Client: The target is a HigA family antitoxin from Pseudomonadota: MTNITSLLVHPGEILRKEYLEPLNMSAGRLAKLLGVPRTRIERIASEQTSISTDTAFRLAKIYQTTPEFWMSMQTSHDLKLAKNQVDVSQIEVLGNLIA

My starting binder is this nanobody: QVQLVETGGGLVQPGGSLRLSCTASGFTFGLQIMNWVRQAPGKGLEWLSRIGLGSGSTKYADSVKGRFTISRDNAKNTLYLQMNSLQPDDTAVYFCARALPIGGYLYYGLGSWGQGTQVTVSS

Backbone model:
């Protein structure tokens, strides 16, 4: 059994609450260390934008995580959000159409 | 190179308790979100618990909430799982892992897994 509903978090929340606040690290300082614009990190940490693959690789290096850690959180968040927004009821399974 | 070594498994009767340990090396342990996962015979991986680095924030799968407690000792590079009220369905190989997705899909490809520790709950 999975507990997916209790674990949904925006990856920006993880960046902010686990990697900025506890380390007394500002988004601006992190951006400088990563070699990216300050606004990129600020927007991710405030949950306004998604993490790009470029940012995921940079975060993985500095924190000794993996790009997959960051991208998987982003993907899981996006899929859960989309699950109730994307209507696929009019799409028929291809096998029924071409049998 | 990253190394994770799980210990503390064994045979226990239903209702019993075990404490698992995971000793880490090859990375800065205090900067990693750490996880416990398990794999029951013939089944896929099941995520169990996560512990953060800053405040020690913790999360648990519904299947273990209230029975299992995750903790860490950063001075010893060690992650713990206290397992109480064990039931036969808890029989599995238990692994620690770092940097797993939260609330989503489990992904492989890191080579940061240990051999795990066997927990068997049987009367």
């Amino acid at each position: 059994m999975t507990n997916i509903t209790s674990l949904l978090v925006h990856p920006g929340e993880i960046l902010r609450k686990e990697y900025l606040e506890p380390l007394n690290m500002s988004a601006g300082r992190l951006a400088k260390l990563l070699g990216v614009p300050r606004t990129r990190i600020e927007r991710i940490a405030s949950e306004q934008t998604s993490i790009s693959t470029d940012t995921a690789f940079r975060l993985a290096k500095i924190y000794q995580t993996t790009p997959e850690f960051w991208m998987s959180m982003q993907t899981s968040h996006d899929l859960k959000l989309a699950k109730n927004q994307v209507d696929v009821s009019q799409i028929e399974v291809l096998g029924n159409l071409i049998a | 190179q990253v190394q994770l070594v799980e210990t503390g498994g064994g045979l226990v009767q239903p209702g019993g308790s075990l404490r698992l340990s995971c000793t880490a090396s090859g990375f800065t342990f205090g900067l990693q979100i750490m996880n416990w996962v398990r794999q029951a015979p013939g089944k896929g991986l099941e995520w169990l618990s996560r512990i953060g680095l800053g405040s020690g924030s913790t999360k648990y799968a519904d299947s273990v909430k209230g029975r299992f407690t995750i903790s860490r000792d950063n001075a010893k590079n060690t992650l713990y799982l206290q397992m109480n009220s064990l039931q036969p369905d808890d029989t599995a190989v238990y692994f620690c892992a770092r940097a797993l997705p939260i609330g989503g899909y489990l992904y492989y490809g890191l080579g940061s897994w240990g051999q795990g520790t066997q927990v068997t709950v049987s009367s």

How does it sit?

Consultant: Structures and binding outcomes here are all computed estimates, untested by experiment. Numbering is sequential along each chain.

In the binder's CDR1, Thr28 and Gln32 hydrogen-bond to target Gln64, while Leu31 rests on target Leu23. Binder Ile33 and CDR2's Leu53 cover target Glu18 and Tyr19, and that glutamate also pairs with binder Arg50 and Ser57. CDR3 reaches target Thr66, Phe69 and Ser72, with its Ile102 among target Leu7, Val9, Ile14 and Met73.

Client: In the first trial, does p.Leu53Gly with p.Gly103Asp bind more tightly or more loosely?

Consultant: Neither; predicted binding is about the same, so the start remains our reference, the best design so far. Asp103 in CDR3 gains a salt bridge to target Lys80, while Gly53 keeps its backbone hydrogen bond but gives up packing against target Glu18 and Tyr19. Gain and loss may cancel.

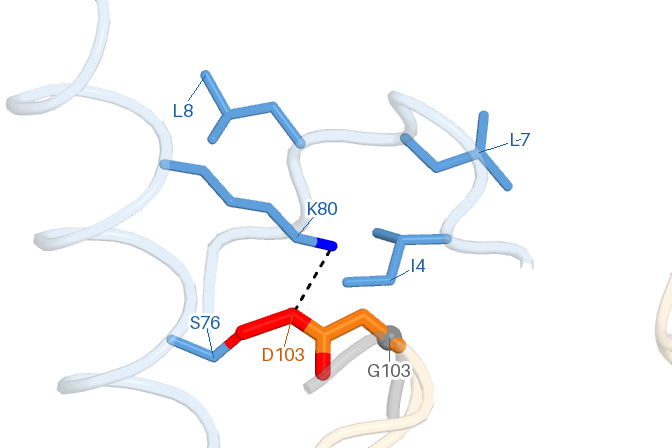
Binder p.Gly103Asp, old residue gray and new orange, with target residues including Lys80 in blue. Each close-up shows one of several predicted models, with close polar atoms joined by dashes; the text goes by what most predictions agree on, which may be fewer bonds.

Client: Would p.Ile33Phe with p.Leu110Phe bind better or worse?

Consultant: Better, by prediction, and this becomes the reference. The pose shifts, and Phe33 reaches target Ile14 and Phe69 as well as Glu18 and Tyr19. Phe110 in CDR3 stays against target Thr66. The larger ring at 33 plausibly fills a hydrophobic patch, though neither mutation is isolated.

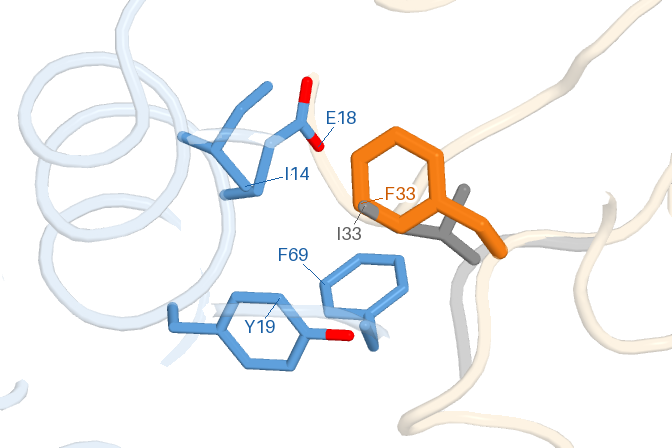
Binder p.Ile33Phe with target Ile14, Glu18, Tyr19 and Phe69.

Client: Is p.Arg50Ser with p.Leu53Phe expected to increase affinity?

Consultant: No, a large decrease is expected. In CDR2, Arg50 now only grazes target Leu7, whereas Leu53 fits against target Glu18, Tyr19 and Leu23. Phenylalanine may crowd that spot, but the variant has no reliable pose to confirm it.

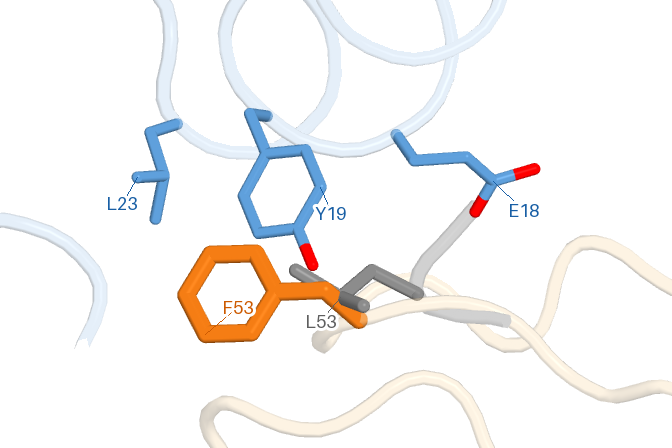
Binder p.Leu53Phe with target Glu18, Tyr19 and Leu23.

Client: My budget covers only improvements. Does combining p.Gly52Arg, p.Pro101Asn, p.Gly103Tyr and p.Phe110His qualify?

Consultant: It doesn't; predicted binding drops, and the placement becomes uncertain. Of the replaced residues, only Phe110 makes a firm contact, with target Thr66. Weakening that could matter, as could reshaping loops by replacing glycines and proline.

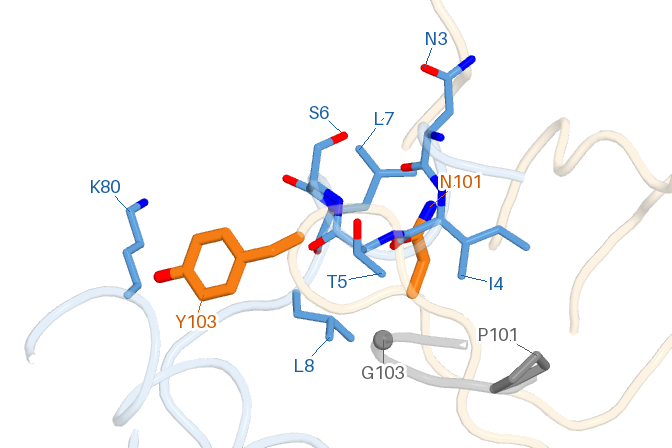
Binder p.Gly103Tyr and p.Pro101Asn, overlaid on the reference pose, with target Leu7 and Lys80.

Client: Is p.Phe33Tyr with p.Gly103Leu worth pursuing?

Consultant: No, it is predicted to bind far worse, with no dependable pose. Binder Gly103 has no lasting contact to lose. Tyrosine may bury a polar hydroxyl near target Ile14 and Phe69, or leucine may distort CDR3.

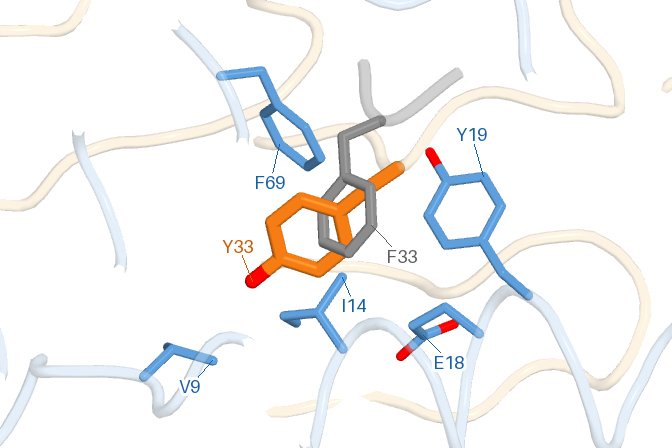
Binder p.Phe33Tyr with target Ile14, Tyr19 and Phe69.

Client: Do p.Leu31Val, p.Gln32Tyr, p.Phe33Met and p.Tyr107His together compromise binding?

Consultant: Yes, severely in the model, which finds no convincing placement. They alter three neighboring CDR1 residues that hold the target around Tyr19, Tyr63 and Gln64, plus a CDR3 contact with target Glu68. No single mutation can be blamed.

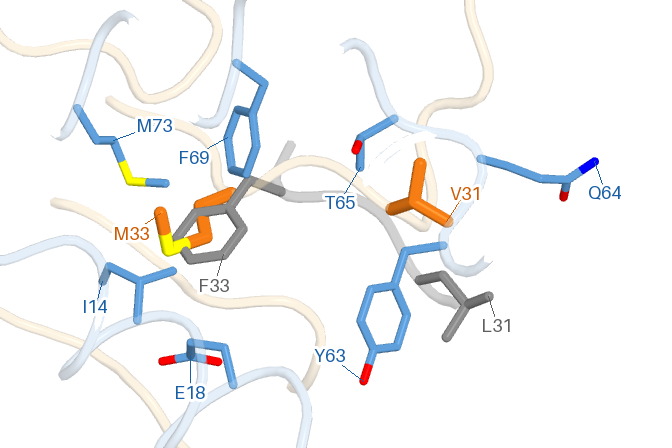
Binder p.Leu31Val and p.Phe33Met with target Glu18, Tyr63 and Phe69.

Client: Does p.Leu100Asn bind more tightly or more loosely than the reference?

Consultant: More tightly, by prediction, so it carries forward. Leu100 in CDR3 has no consistent partner, whereas asparagine lies against target Phe69 and hydrogen-bonds to its backbone and to target Ser72. A small amide seems to suit these polar groups on the helix. Binder Pro101 and Ile102 also gain packing, on target Met73 and Ser76 respectively.

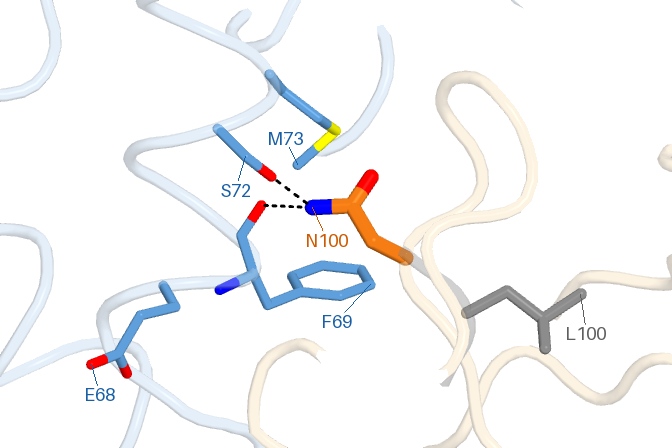
Binder p.Leu100Asn, the earlier binder overlaid on the variant's pose, with target Phe69 and Ser72.

Client: Would p.Leu53Pro bind better or worse?

Consultant: Worse, the model says. Proline retains packing on target Glu18 and Tyr19 but loses target Leu23 and the backbone hydrogen bond to Glu18, consistent with its missing amide hydrogen. The pose shifts, and binder Leu31 and Gly54 lose backbone hydrogen bonds too. This version of the interface may depend on that network.

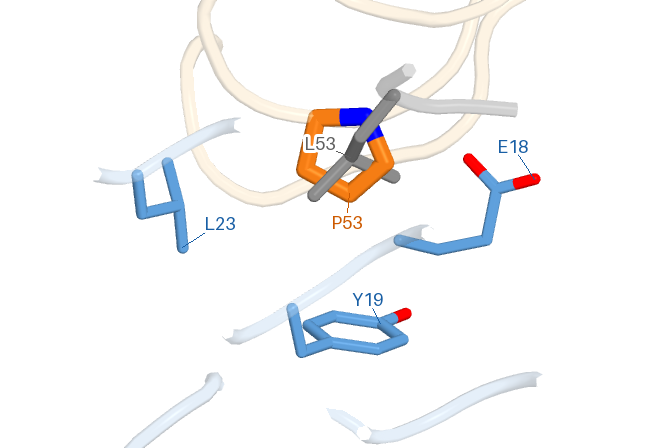
Binder p.Leu53Pro with target Glu18, Tyr19 and Leu23.

Client: Is p.Gly30Leu expected to raise affinity?

Consultant: No, a decrease is expected. Gly30 in CDR1 has no stable contact, and leucine merely brushes target Leu23 while the binder adopts a different pose. So little packing may not repay the rearrangement.

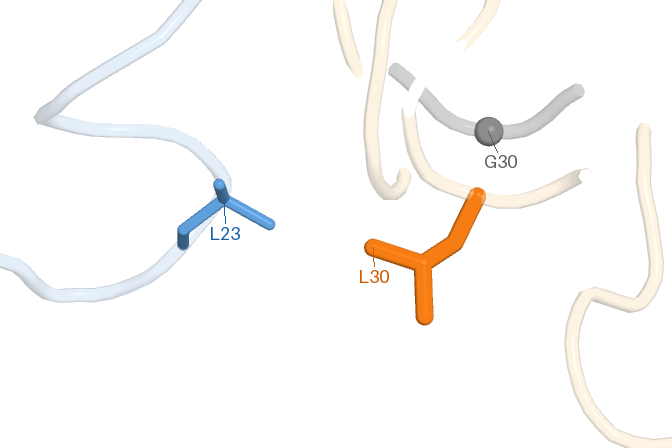
Binder p.Gly30Leu with target Leu23.

Client: Does p.Phe27Ser qualify for my budget?

Consultant: It doesn't; computed binding falls sharply, leaving no trustworthy pose. Binder Phe27 hardly reaches target Gln64, so contacts don't explain this. The ring may support CDR1 from within.

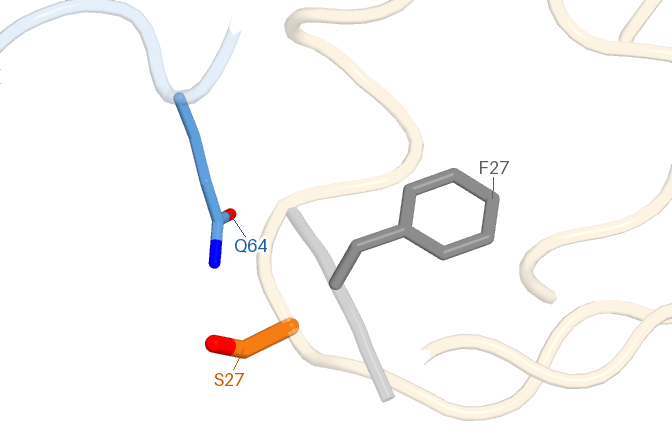
Binder p.Phe27Ser, overlaid on the reference pose, with target Gln64.

Client: Is the combination of p.Ala99Phe, p.Pro101Tyr, p.Ile102Phe and p.Tyr108Pro worth pursuing?

Consultant: Yes, it is predicted to bind better and becomes the reference. The pose shifts and CDR3 redistributes its contacts. Position 102 moves from target Ser72, Met73 and Ser76 to Ile14 and Phe69, while binder Tyr107 settles onto target Phe69, Ser72 and Met73. Pro108 keeps target Glu68 and adds Ser72.

Binder Phe99 and Tyr101 have no steady partners, and CDR1 gives up some contacts. The new aromatic packing may outweigh those losses, but credit belongs to the set.

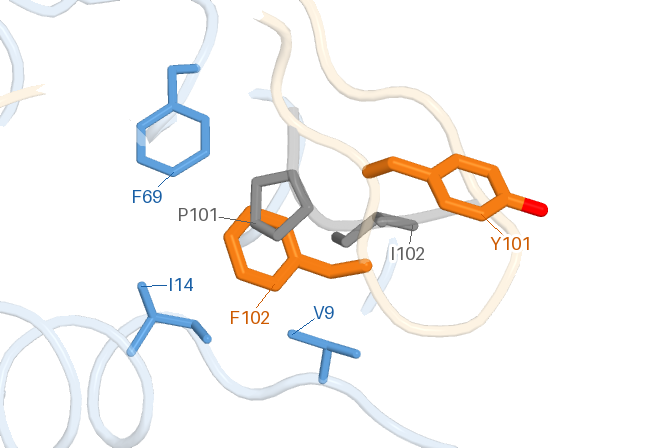
Binder p.Ile102Phe and p.Pro101Tyr, the earlier binder overlaid on the variant's pose, with target Val9, Ile14 and Phe69.

Client: Does p.Pro108His compromise binding?

Consultant: Yes, heavily, by prediction. Histidine loses proline's contacts with target Glu68 and Ser72, and binder Tyr107 leaves target Phe69 and Ser72. CDR1 recovers contacts without compensating. Proline's rigidity probably helps position the neighboring tyrosine.

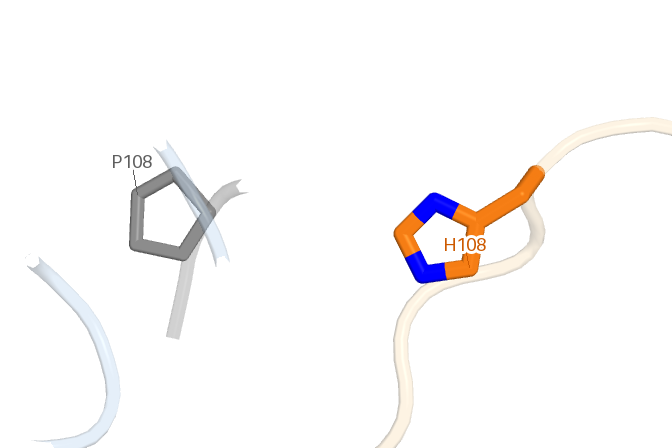
Binder p.Pro108His, with the reference overlaid on the variant's pose.

Client: Does p.Asn100Asp with p.Pro108Tyr bind more tightly or more loosely?

Consultant: Far more loosely in the model. Position 100 trades target Phe69 for Thr66, Tyr108 finds no lasting partner, and binder Tyr107 loses target Phe69 and Met73. This again suggests that the remodeled loop needs proline, although the added charge may contribute.

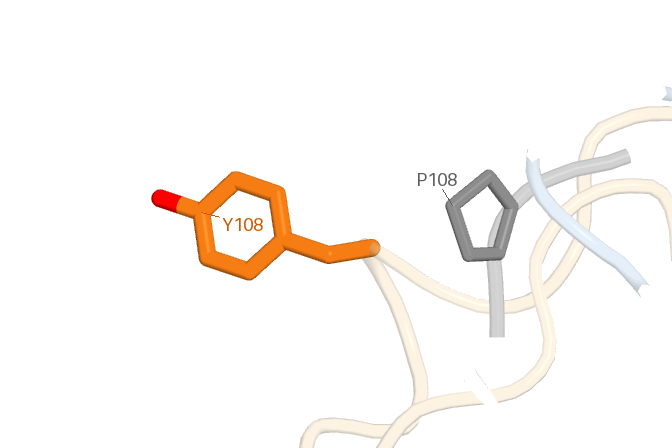
Binder p.Pro108Tyr, with the reference overlaid on the variant's pose.

Client: Would p.Gly30Leu with p.Leu53Pro bind better or worse?

Consultant: Better, by prediction, and both join the reference. Leu30 adds only a glancing touch on target Leu23, while Pro53 keeps target Tyr19 and loses Leu23, so contacts don't explain the gain.

Each mutation is unfavorable alone in the earlier background. Here, however, Leu53 already lacks its backbone bond to target Glu18, which may make proline less costly. We can't tell whether the pairing or the altered CDR3 makes the difference.

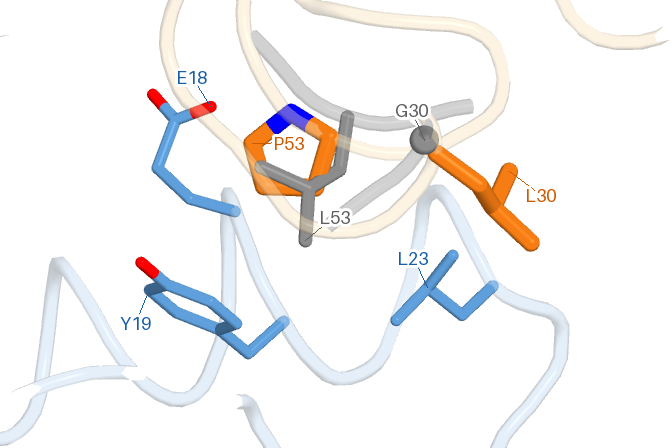
Binder p.Leu53Pro and p.Gly30Leu with target Glu18, Tyr19 and Leu23.

Client: Is p.Ser57Arg with p.Tyr105Leu expected to increase affinity?

Consultant: No, little change is expected, and the reference stays. Arg57 replaces serine's hydrogen bond to target Glu18 with packing along target Lys17 and Glu18. In CDR3, Leu105 only skims target Lys80, where tyrosine packs. The effects may be small or offsetting.

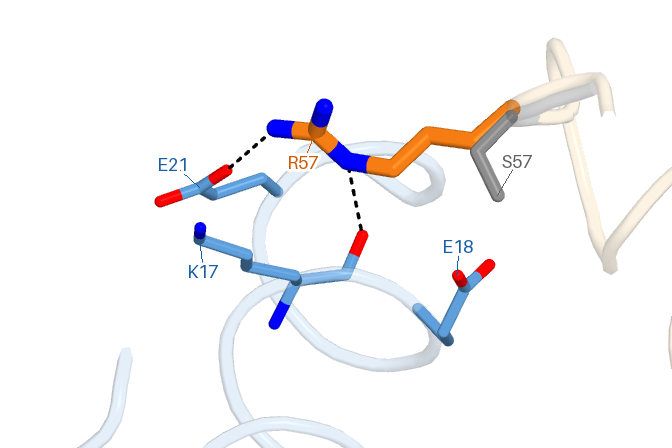
Binder p.Ser57Arg with target Lys17, Glu18 and Glu21.

Client: Does p.Phe33Ile with p.Pro108Glu earn a place in my budget?

Consultant: It doesn't; predicted binding drops steeply. Ile33 still meets target Glu18 and Tyr19, but Glu108 loses proline's contacts. As the pose shifts, binder Asn100 leaves target Phe69 and binder Phe102 leaves target Ile14. Losing proline could suffice, given the histidine result.

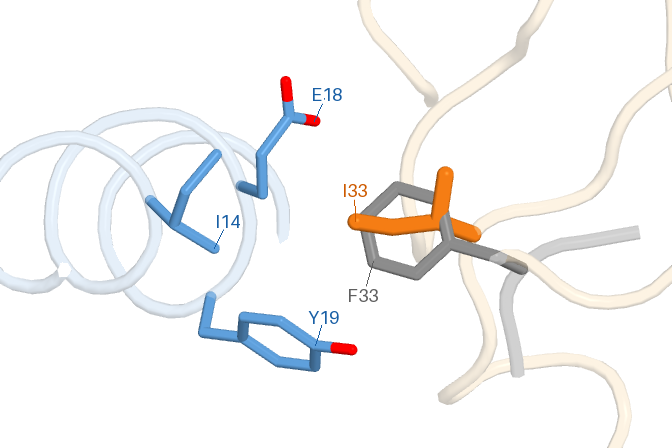
Binder p.Phe33Ile with target Ile14, Glu18 and Tyr19.

Client: Is p.Tyr107Thr worth pursuing?

Consultant: No, modeled binding is far worse. Tyrosine spans target Phe69, Ser72 and Met73, and threonine holds none of them, probably because it is too short. As a lone mutation, this is good evidence that the tyrosine matters.

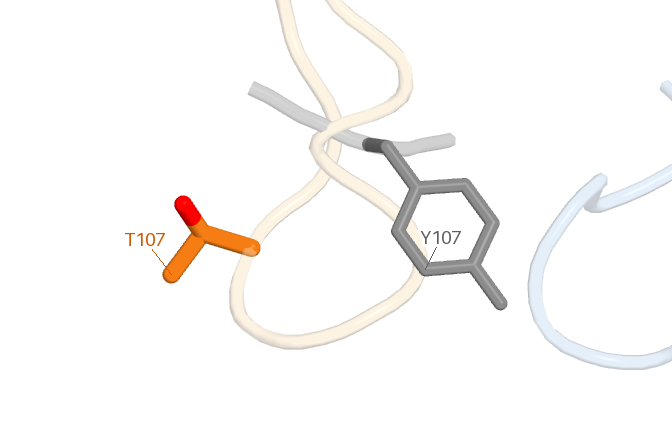
Binder p.Tyr107Thr, with the reference overlaid on the variant's pose.

Client: Do p.Thr28His, p.Leu31Trp, p.Phe33Tyr and p.Phe110Asn compromise binding?

Consultant: Yes, a large loss is predicted, with no credible pose. They put at risk Thr28's hydrogen bonds to target Gln64, Leu31's fit against target Tyr63, Phe33's against target Tyr19, and Phe110's against target Thr65 and Thr66. Crowding in CDR1 is one possible cause.

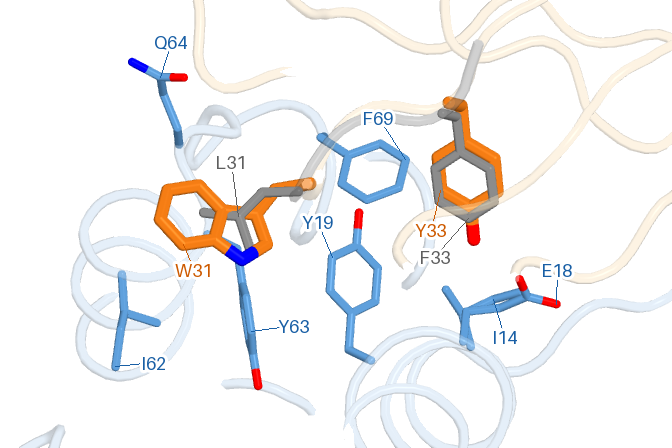
Binder p.Leu31Trp and p.Phe33Tyr with target Tyr19, Tyr63 and Gln64.

Client: With p.Phe27Ser, p.Phe33Trp, p.Ser57Tyr and p.Tyr107Ser, is binding tighter or looser?

Consultant: Much looser, by prediction, and in a different pose. Trp33 gains target Ile14 and Phe69 and hydrogen-bonds to target Tyr19, while Tyr57 reaches target Leu7. Neither new serine holds the target, though. Removing the rings at 27 and 107, each costly alone, probably outweighs the added contacts.

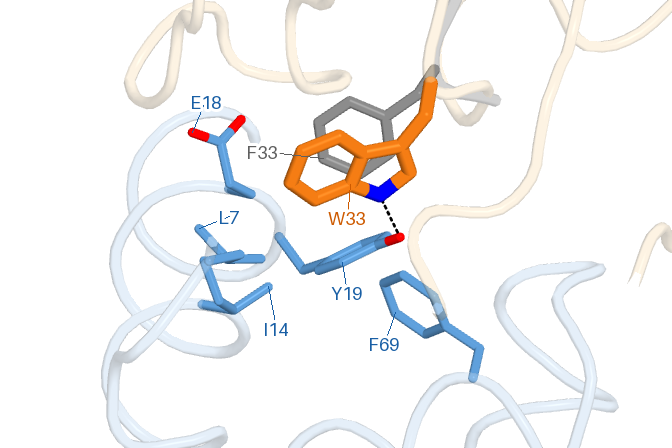
Binder p.Phe33Trp with target Ile14, Glu18, Tyr19 and Phe69.

Client: Which design is best overall?

Consultant: The reference reached by adding p.Gly30Leu and p.Leu53Pro, which is predicted to bind far better than the start and has a confidently modeled interface. It also carries p.Ile33Phe, p.Ala99Phe, p.Leu100Asn, p.Pro101Tyr, p.Ile102Phe, p.Tyr108Pro and p.Leu110Phe.

Its sequence is: QVQLVETGGGLVQPGGSLRLSCTASGFTFLLQFMNWVRQAPGKGLEWLSRIGPGSGSTKYADSVKGRFTISRDNAKNTLYLQMNSLQPDDTAVYFCARFNYFGGYLYPGFGSWGQGTQVTVSS

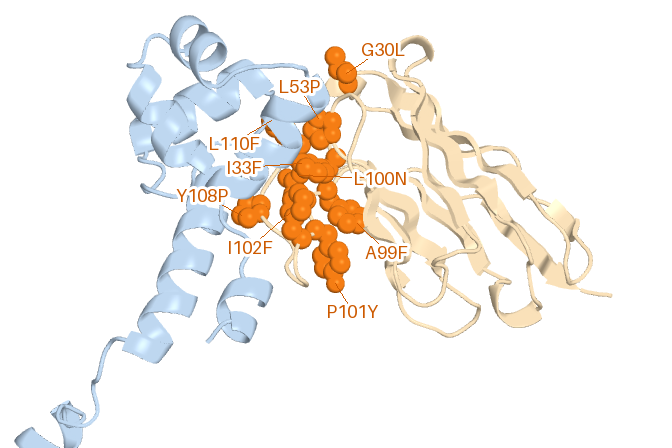
The final complex, target pale blue and binder pale orange, with side chains that differ from the start as orange spheres.

Client: So what does this target want from a binder?

Consultant: The predictions favor aromatic cover around target Phe69, with binder Phe102 extending toward target Val9 and Ile14, and binder Tyr107 toward target Ser72 and Met73. In the same loop they favor a small amide at 100, a rigid proline at 108, and Phe110 against target Thr65 and Thr66. Single mutations support binder positions 100, 107 and 108 most directly.

Around target Glu18 and Tyr19, the favored binder offers nonpolar Phe33 and Pro53 and a hydrogen bond from Ser57, while its Ser55 bonds to the backbone of target Pro22. Its polar Thr28 and Gln32 hold target Gln64, and its Leu31 covers target Tyr63.

The predictions disfavor trading binder Phe27 or Tyr107 for small polar residues, or replacing Pro108. Every move away from Phe33 also fares badly, though always alongside other mutations. Binder Leu30 and Pro53 are favored only as a pair with the remodeled CDR3, so avoid assuming they transfer to another background.